Fitting a minibinder to a forkhead-associated protein

The site on this forkhead-associated protein from Spirochaetales poses a mixed chemical problem. Its strands display aromatic and aliphatic side chains among lysines, and a neighboring stretch of helix and loop offers both nonpolar surface and exposed backbone. A binder has to cover the greasy parts without stripping water from polar groups that it cannot pair.

The target sequence was: MGYKYCSEGHIMDPSWKYCPVCLAPLAGWLLTLDKEGKAHKFYTIHEGKSFLGAGADCELRVLGQGLSRQQAYITIIDGLCNIVDMGNGDCMKVNDVETTRSSLIDGDLIQFGEAVFKIKLL

The starting design, a 68-residue minibinder with three helices, was: EPEFDAEAFDIVLDAFKEHIRQNGPLDEEQVRDFVRDVAEENGIDPEDADLIAEMFLAYAENQQAPEN

In silico complex, binder last:
């Protein structure tokens, strides 16, 4: 099964002219943090619903971090950001508090096992 | 730690928004130049500036669609 990538790195079906993720307004970024807490990679987050995971069907497709195929989803609607753990992998922590769902504000830390992310919101 | 990255990003983002408000959208070269200039003025490492510039290219590209 072949794929192509848009300018923001989102996986696209080869038959698509436009990346459907990029059609929605940019709302922020998800930063991967290493064990020293330094950010090395980012993923764009757009308004609407975005699945986070290692699966090809995730808008926030994060490989190499031990995430399940569909680990969680993030919604950004009317300036409100929420995350919901789908329960398929390691338990979610938001700012070091284990939870299955949470609102998010700029700078919040999200963790699944050893995978640590920081969210930056516009 | 991650505080540096968040602080650096916030400093540059605030300056970037003000610059766009005054001067309109920037192309890729202008984004890179702007971010590096602001980073230098604020003592931000060049490597962090490069990462921030890449993040802002997505922001600048998206700002060209006013309904979004």
């Amino acid at each position: 099964m072949g794929y192509k990538y848009c300018s923001e790195g989102h996986i696209m079906d080869p038959s698509w002219k436009y990346c459907p993720v990029c059609l929605a307004p940019l709302a922020g970024w998800l930063l991967t943090l290493d064990k020293e807490g330094k950010a090395h990679k980012f993923y764009t987050i757009h308004e609407g619903k975005s699945f986070l995971g290692a699966g090809a069907d995730c808008e926030l497709r994060v490989l190499g971090q031990g995430l399940s195929r569909q680990q969680a989803y993030i919604t950004i609607i009317d300036g409100l950001c929420n995350i919901v753990d789908m329960g398929n992998g390691d338990c979610m922590k938001v700012n070091d508090v284990e939870t299955t769902r949470s609102s998010l504000i700029d700078g919040d830390l999200i963790q699944f096992g050893e995978a640590v992310f920081k969210i930056k919101l516009l | 730690e991650p505080e540096f990255d968040a602080e650096a990003f916030d400093i540059v983002l605030d300056a970037f928004k003000e610059h766009i408000r005054q001067n309109g959208p920037l192309d890729e070269e202008q984004v890179r130049d702007f971010v590096r200039d602001v980073a230098e003025e604020n003592g931000i490492d060049p490597e962090d500036a490069d990462l921030i510039a890449e993040m802002f290219l997505a922001y600048a590209e998206n700002q060209q669609a006013p309904e979004n």

All structures and binding outcomes described here were computational predictions, and none was measured.

At the start, the binder's first helix placed F9 against target W29 and K120, with D10 forming a salt bridge to that lysine. Its third helix set M55 against target W29, L31 and F42, and N62 against the target loop from A24 to L26. Each candidate was made from the best design so far, called the current lead, and compared with it. Mutations always refer to the binder.

For the D27T variant, predicted affinity stayed level with the starting design. Position 27 lay in a binder loop, where neither aspartate nor threonine kept any lasting contact with the target. The lost negative charge apparently had little bearing on the interface, and the mutation was not kept.

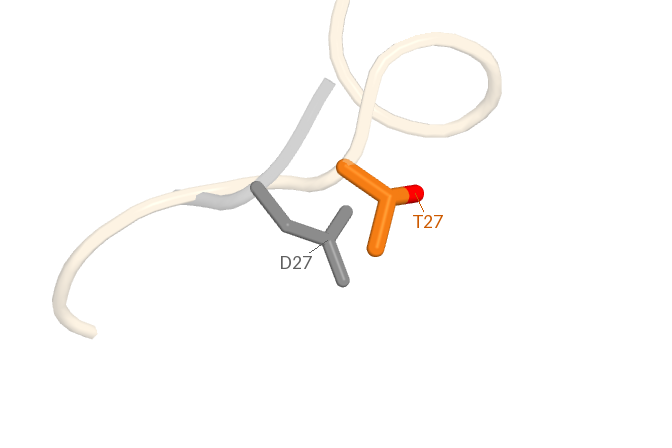
D27T, with no target residue near enough to draw; in the close-ups the old side chain is gray, the new one orange and target residues blue. These views use one predicted model apiece and draw its polar contacts as dashes; the discussion ignores those that don't recur across predictions.

The next candidate, D5E, showed essentially no change from the current lead in predicted binding. The loop aspartate had only grazed target K38, whereas glutamate, longer by one methylene, rested against it. A flexible surface lysine may offer little reward for such contact. The binder retained D5.

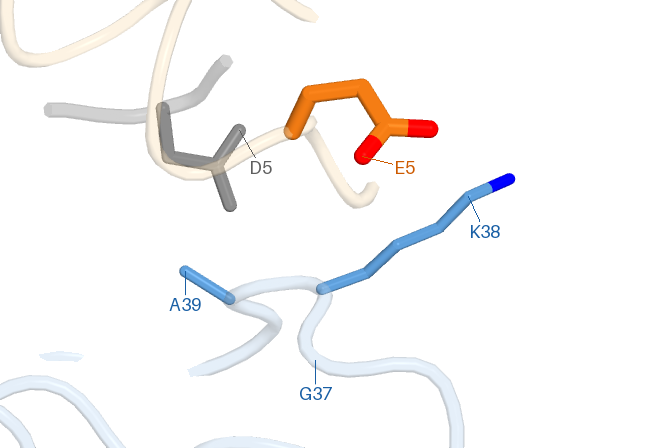
D5E beside target G37, K38 and A39.

With N62Q, binding was predicted to be about unchanged. In the third helix, asparagine had hydrogen-bonded to the backbone of target A24 and L26 while lying against P25 and L26. Glutamine preserved the packing and the bond to L26, but not the bond to A24. The longer amide seemed tolerable without offering an advantage, so N62 stayed.

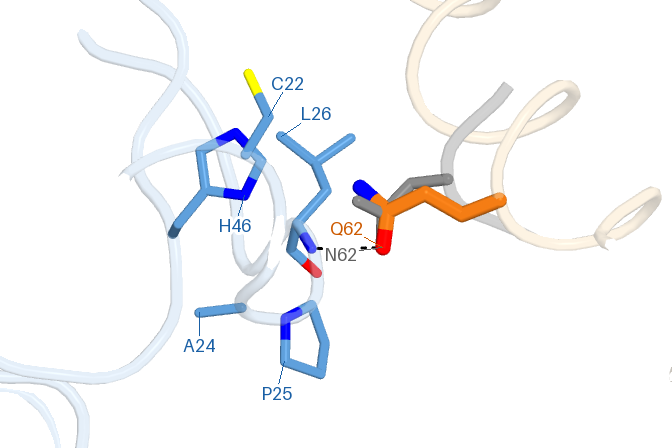
N62Q with target C22, A24, P25, L26 and H46.

For the A65L variant, predicted affinity rose above that of the current lead. Alanine, near the end of the third helix, had made no persistent contact, but leucine reached target Y18, C22 and L23. Covering this nonpolar patch with a larger aliphatic group was a plausible source of the gain.

Contacts shifted elsewhere too. Binder D10 gained a salt bridge to target K118 and binder L13 met target K120, although binder D14 came near the like-charged target D106. Binder L51, M55 and Y59 lost their respective contacts with target F42, L31 and L26. A65L was carried forward.

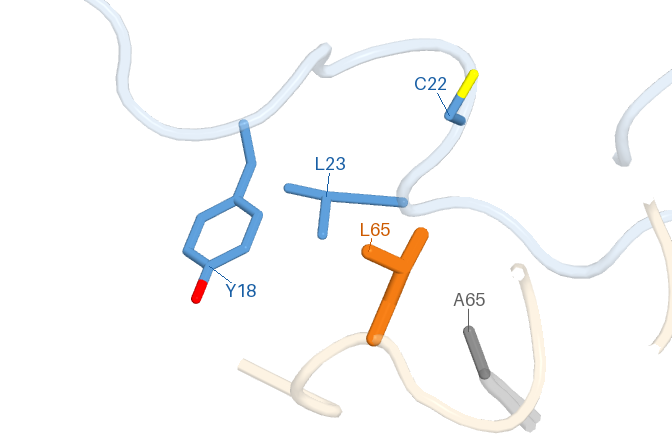
A65L with target Y18, C22 and L23, the old binder laid onto the new pose.

The candidate combining D5W, L13Y and N62I was a large regression in predicted binding. In the current lead, D5 had no stable contact, L13 lay against target W29 and K120, and N62 hydrogen-bonded to the backbone of target C22, A24 and L26. The variant could not be placed reliably, so its contacts were unknown. Isoleucine cannot supply an amide's hydrogen bonds, and tyrosine may have crowded position 13, but no single mutation could be blamed. All were discarded.

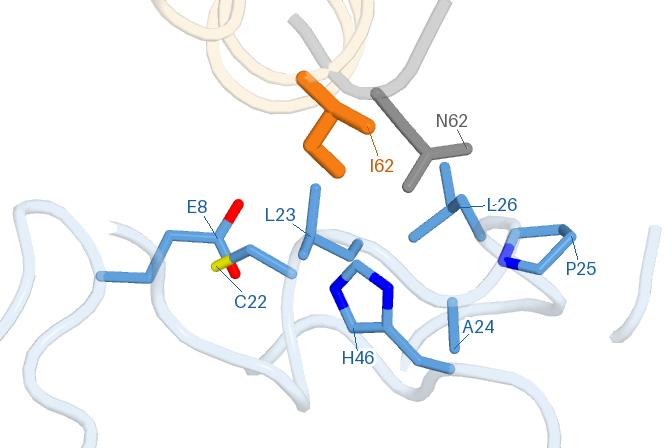
N62I with target E8, the stretch from C22 to L26, and H46.

With F4R, D5L, L13E and K17R together, modelled binding was greatly weakened. Binder F4 had packed against target L31 and A39, with a backbone hydrogen bond to A39. Binder K17 had formed a salt bridge with target D106, bonded to the backbone of L121 and touched L122. No dependable arrangement emerged for the variant. Putting charges in place of the nonpolar contacts at positions 4 and 13 was a likely cost, though it could not be separated from the other changes. The current lead stood.

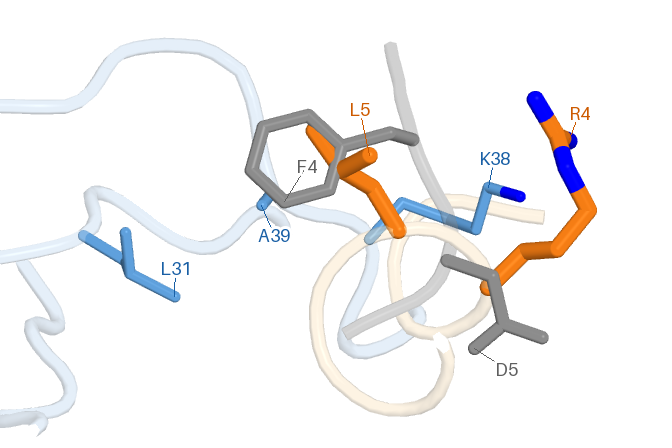
F4R and D5L near target L31, K38 and A39, the variant laid onto the earlier design's pose.

For the variant carrying F4I, F16V and F56L, predicted affinity stayed level. The binder adopted a different pose, in which I4 met target F42 instead of L31 and A39. Binder F16 had touched target L122 and binder F56 had touched target W29, while their smaller replacements made no regular contact. The contacts did not explain why these losses cost so little. The set was not adopted.

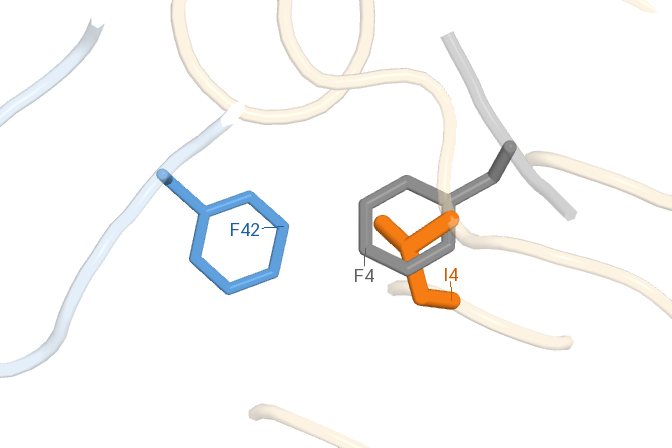
F4I with target F42, the old binder laid onto the new pose.

L13M brought no appreciable change from the current lead in computed binding. Methionine in the first helix preserved leucine's contacts with target W29 and K120 and extended to L122, while binder E61 no longer sat close to target E8. Either nonpolar side chain appeared to serve here, and leucine remained.

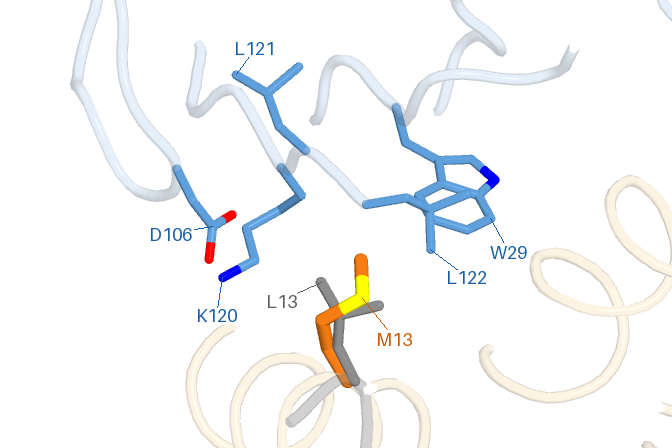
L13M with target W29, D106, K120, L121 and L122.

With A6V, binding was predicted to improve. Alanine in the first helix had only brushed target G37 and K118, whereas valine settled against L31 and A39. Its extra methyl groups probably filled space over this nonpolar part of the strands. Binder A58 also gained contact with target L26, while binder D10 lost its salt bridge to target K118 and binder N62 lost its bond and packing with target L26. The valine variant became the current lead.

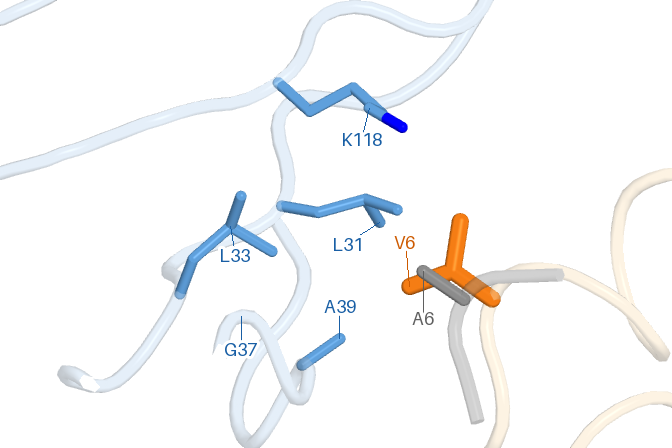
A6V among target L31, L33, G37, A39 and K118.

For the E54W variant, expected affinity stayed level. Glutamate in the third helix had scarcely reached target F42, and tryptophan packed against it. Pairing aromatic rings can look attractive, but a ring that remains largely exposed may contribute little, which could have been the case here. E54 was retained.

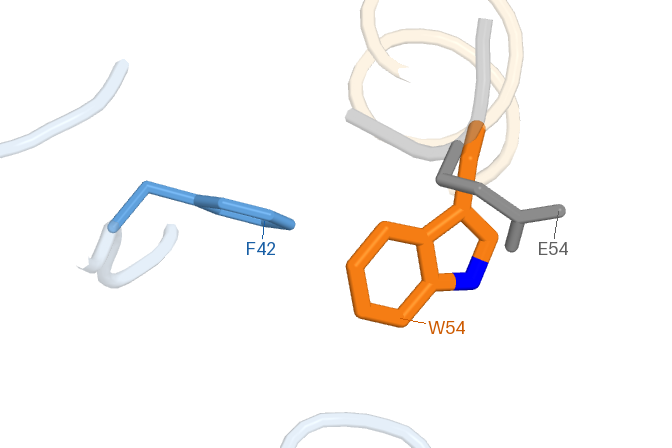
E54W beside target F42.

The candidate with Y59V, Q64A and P66R was a large improvement on the current lead in predicted binding. All three positions lay in the third helix. Tyrosine 59 had made only glancing contact with target L26, whereas valine fitted against W29 and L122. Position 64 stayed out of contact. Proline 66 had rested on target Y18, while arginine lay along L23 and P25 and hydrogen-bonded to the L23 backbone.

Binder N62 also recovered its bond and packing with target L26, binder A58 left that leucine, and binder E61 was no longer near target E8. A compact side chain may have suited position 59 better, and replacing proline may have relaxed the helix end, but neither effect was isolated. All three mutations were carried forward.

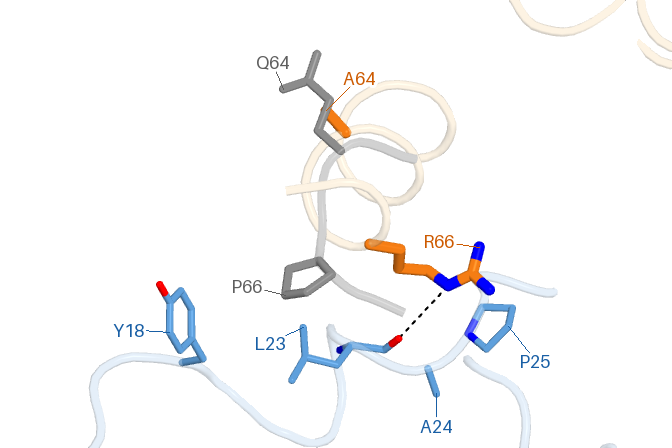
P66R and Q64A with target Y18, L23, A24 and P25.

With E3S and A58M, modelled binding improved. Glutamate 3 in the binder's opening loop had touched target K38 and H40 but also sat near the negatively charged D34. Serine kept the H40 contact without that repulsion. In the third helix, alanine 58 had hardly reached target L26 and T44, while methionine lay across F42 and T44. Charge relief, fuller packing or both could have helped.

Elsewhere, binder V59 gained target L26, binder D14 approached target D106, and target W29 lost its packing with binder L13 and its hydrogen bond with the backbone of binder M55. Both mutations were kept.

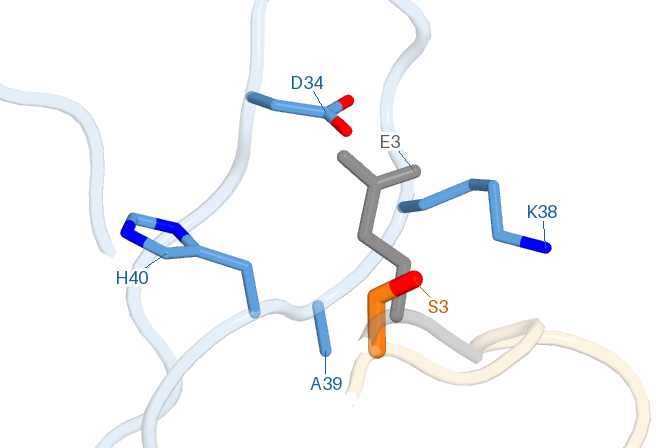
E3S with target D34, K38, A39 and H40.

For the R66Y variant, predicted affinity fell. Arginine in the current lead lay against target L23 and P25. Tyrosine kept the P25 contact and made a hydrogen bond to the L23 backbone, but gave up the packing against L23. Arginine's flexible chain may have followed this surface better than a rigid ring could, and R66 stayed.

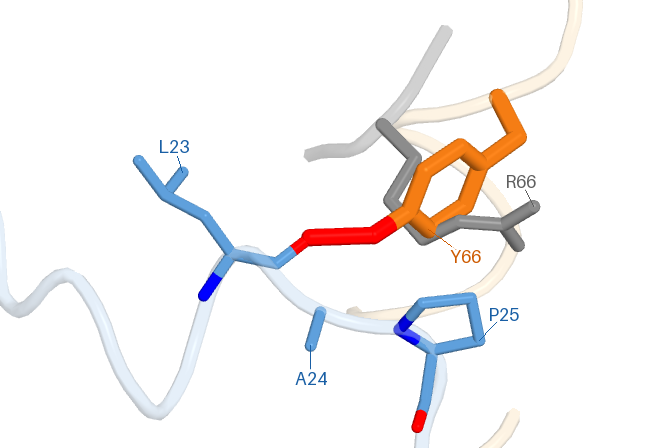
R66Y with target L23, A24 and P25, the old binder laid onto the new pose.

P2H amounted to no change from the current lead in predicted binding. Proline and histidine alike only skimmed target A39 and H40, suggesting that this position near the chain's start was too loosely engaged for the swap to matter. Histidine was not kept.

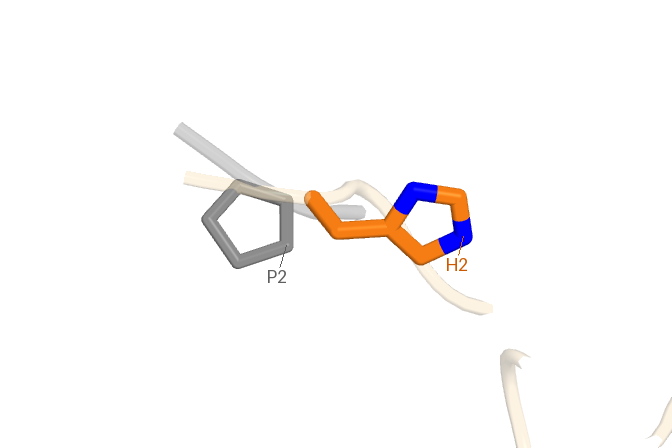
P2H, with no target residue close enough to be shown.

With E1Q, V6E and L13P, computed binding was greatly weakened. Position 1 was out of contact before and after. Valine 6 had by now been resting against target A39 and K118, and glutamate instead formed a salt bridge to K118. Proline 13 lost leucine's contact with target K120.

The pose shifted as well. Binder F4 met target L33 and K118 but lost its backbone bond to A39, binder F9 moved from target W29 to L31, and binder S3 left target H40. Proline may have distorted the first helix, and glutamate may have been a poor substitute for nonpolar packing despite its salt bridge. The set was dropped.

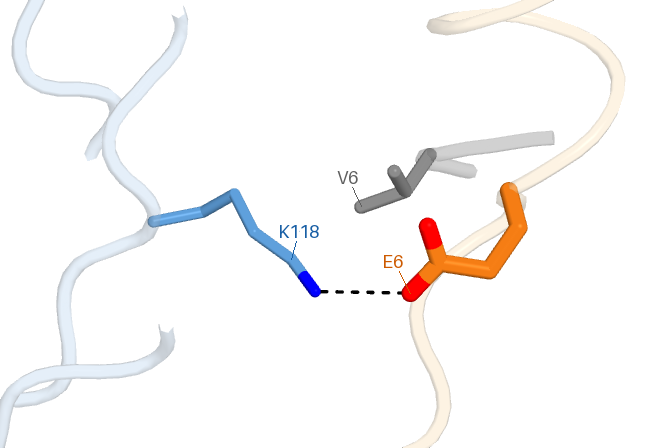
V6E with target K118, the old binder laid onto the new pose.

For the variant combining F9G, M55A and L65F, predicted affinity fell sharply. Binder F9 had covered target W29 and K120, binder M55 had covered target W29 and F42, and binder L65 had lain against target Y18 and L23. The variant had no trustworthy placement. Trimming side chains on both sides of the contact with W29 probably removed important packing, and glycine also tends to destabilize helices. Whether phenylalanine alone would suit position 65 remained unknown. None of these mutations was retained.

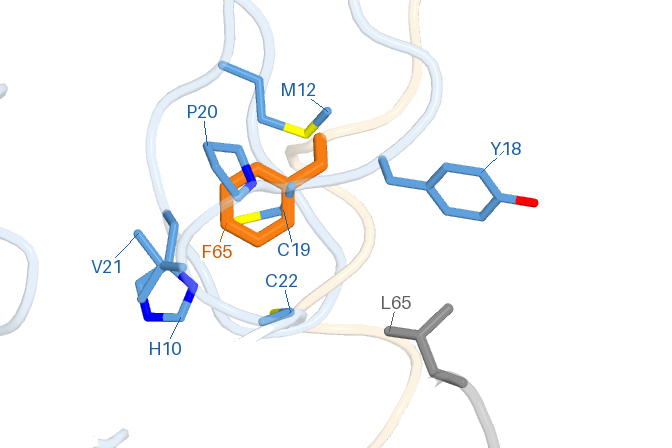
L65F near target H10, M12 and Y18 through C22, the variant laid onto the earlier design's pose.

The candidate with E1S, P2N, D5S and F34L was an improvement on the current lead in predicted binding. Position 1 and position 34, the latter in the second helix, remained out of contact. Position 2 still only grazed target A39 and H40, as position 5 did K38. Binder F4 lost contact with target L31, binder V6 lost target K118, and binder D14 was no longer close to target D106. Easing that repulsion may have helped, but the contacts gave no clear explanation. All four mutations were kept.

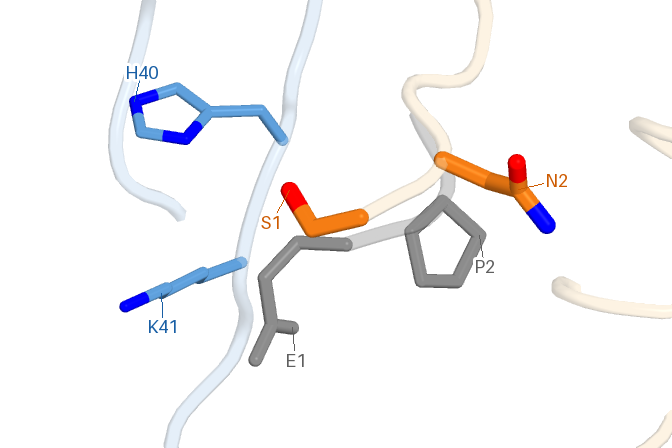
P2N and E1S with target H40 and K41.

This candidate was the best design overall, with a confidently modelled interface and far better predicted binding than the start. It carried E1S, P2N, E3S, D5S, A6V, F34L, A58M, Y59V, Q64A, A65L and P66R.

Its sequence was: SNSFSVEAFDIVLDAFKEHIRQNGPLDEEQVRDLVRDVAEENGIDPEDADLIAEMFLMVAENQALREN

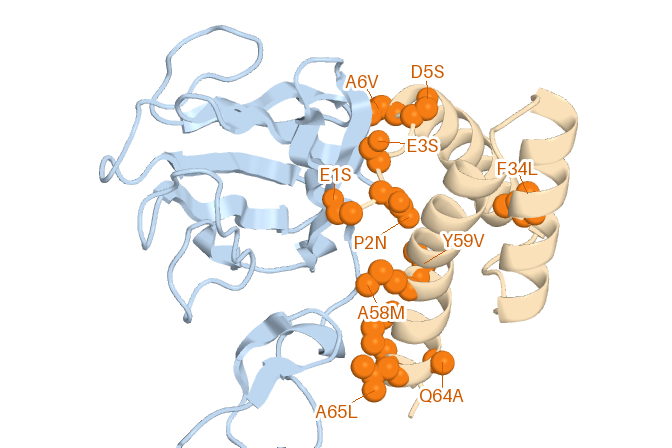
The final complex, with the target pale blue, the binder pale orange and side chains that differ from the start as orange spheres.

Taken together, the predictions favored nonpolar cover over target W29, F42 and L122, supplied by binder F9, F16, M55, F56, M58 and V59. The clearest individual lessons were valine over alanine at binder position 6, beside target A39, and leucine over alanine at position 65, against target Y18, C22 and L23. At position 66, arginine was favored over tyrosine. Around this packing, the best design kept polar groups with specific partners: the binder's N62 amide with the target backbone at C22, A24 and L26, binder D10 with target K120, binder K17 with the backbone of target L121, and the backbone of binder F4 with that of target A39. A neutral residue at position 3 avoided the charge of target D34.

The predictions disfavored combinations that put charges at binder positions 4, 6 or 13, introduced proline or glycine into the first helix, cut back F9 and M55, or removed the amide at 62, although none of these changes was tested alone. They favored side chains sized to the target's nonpolar patches, with the hydrogen bonds to its backbone preserved, and did not reliably reward an added contact for its own sake.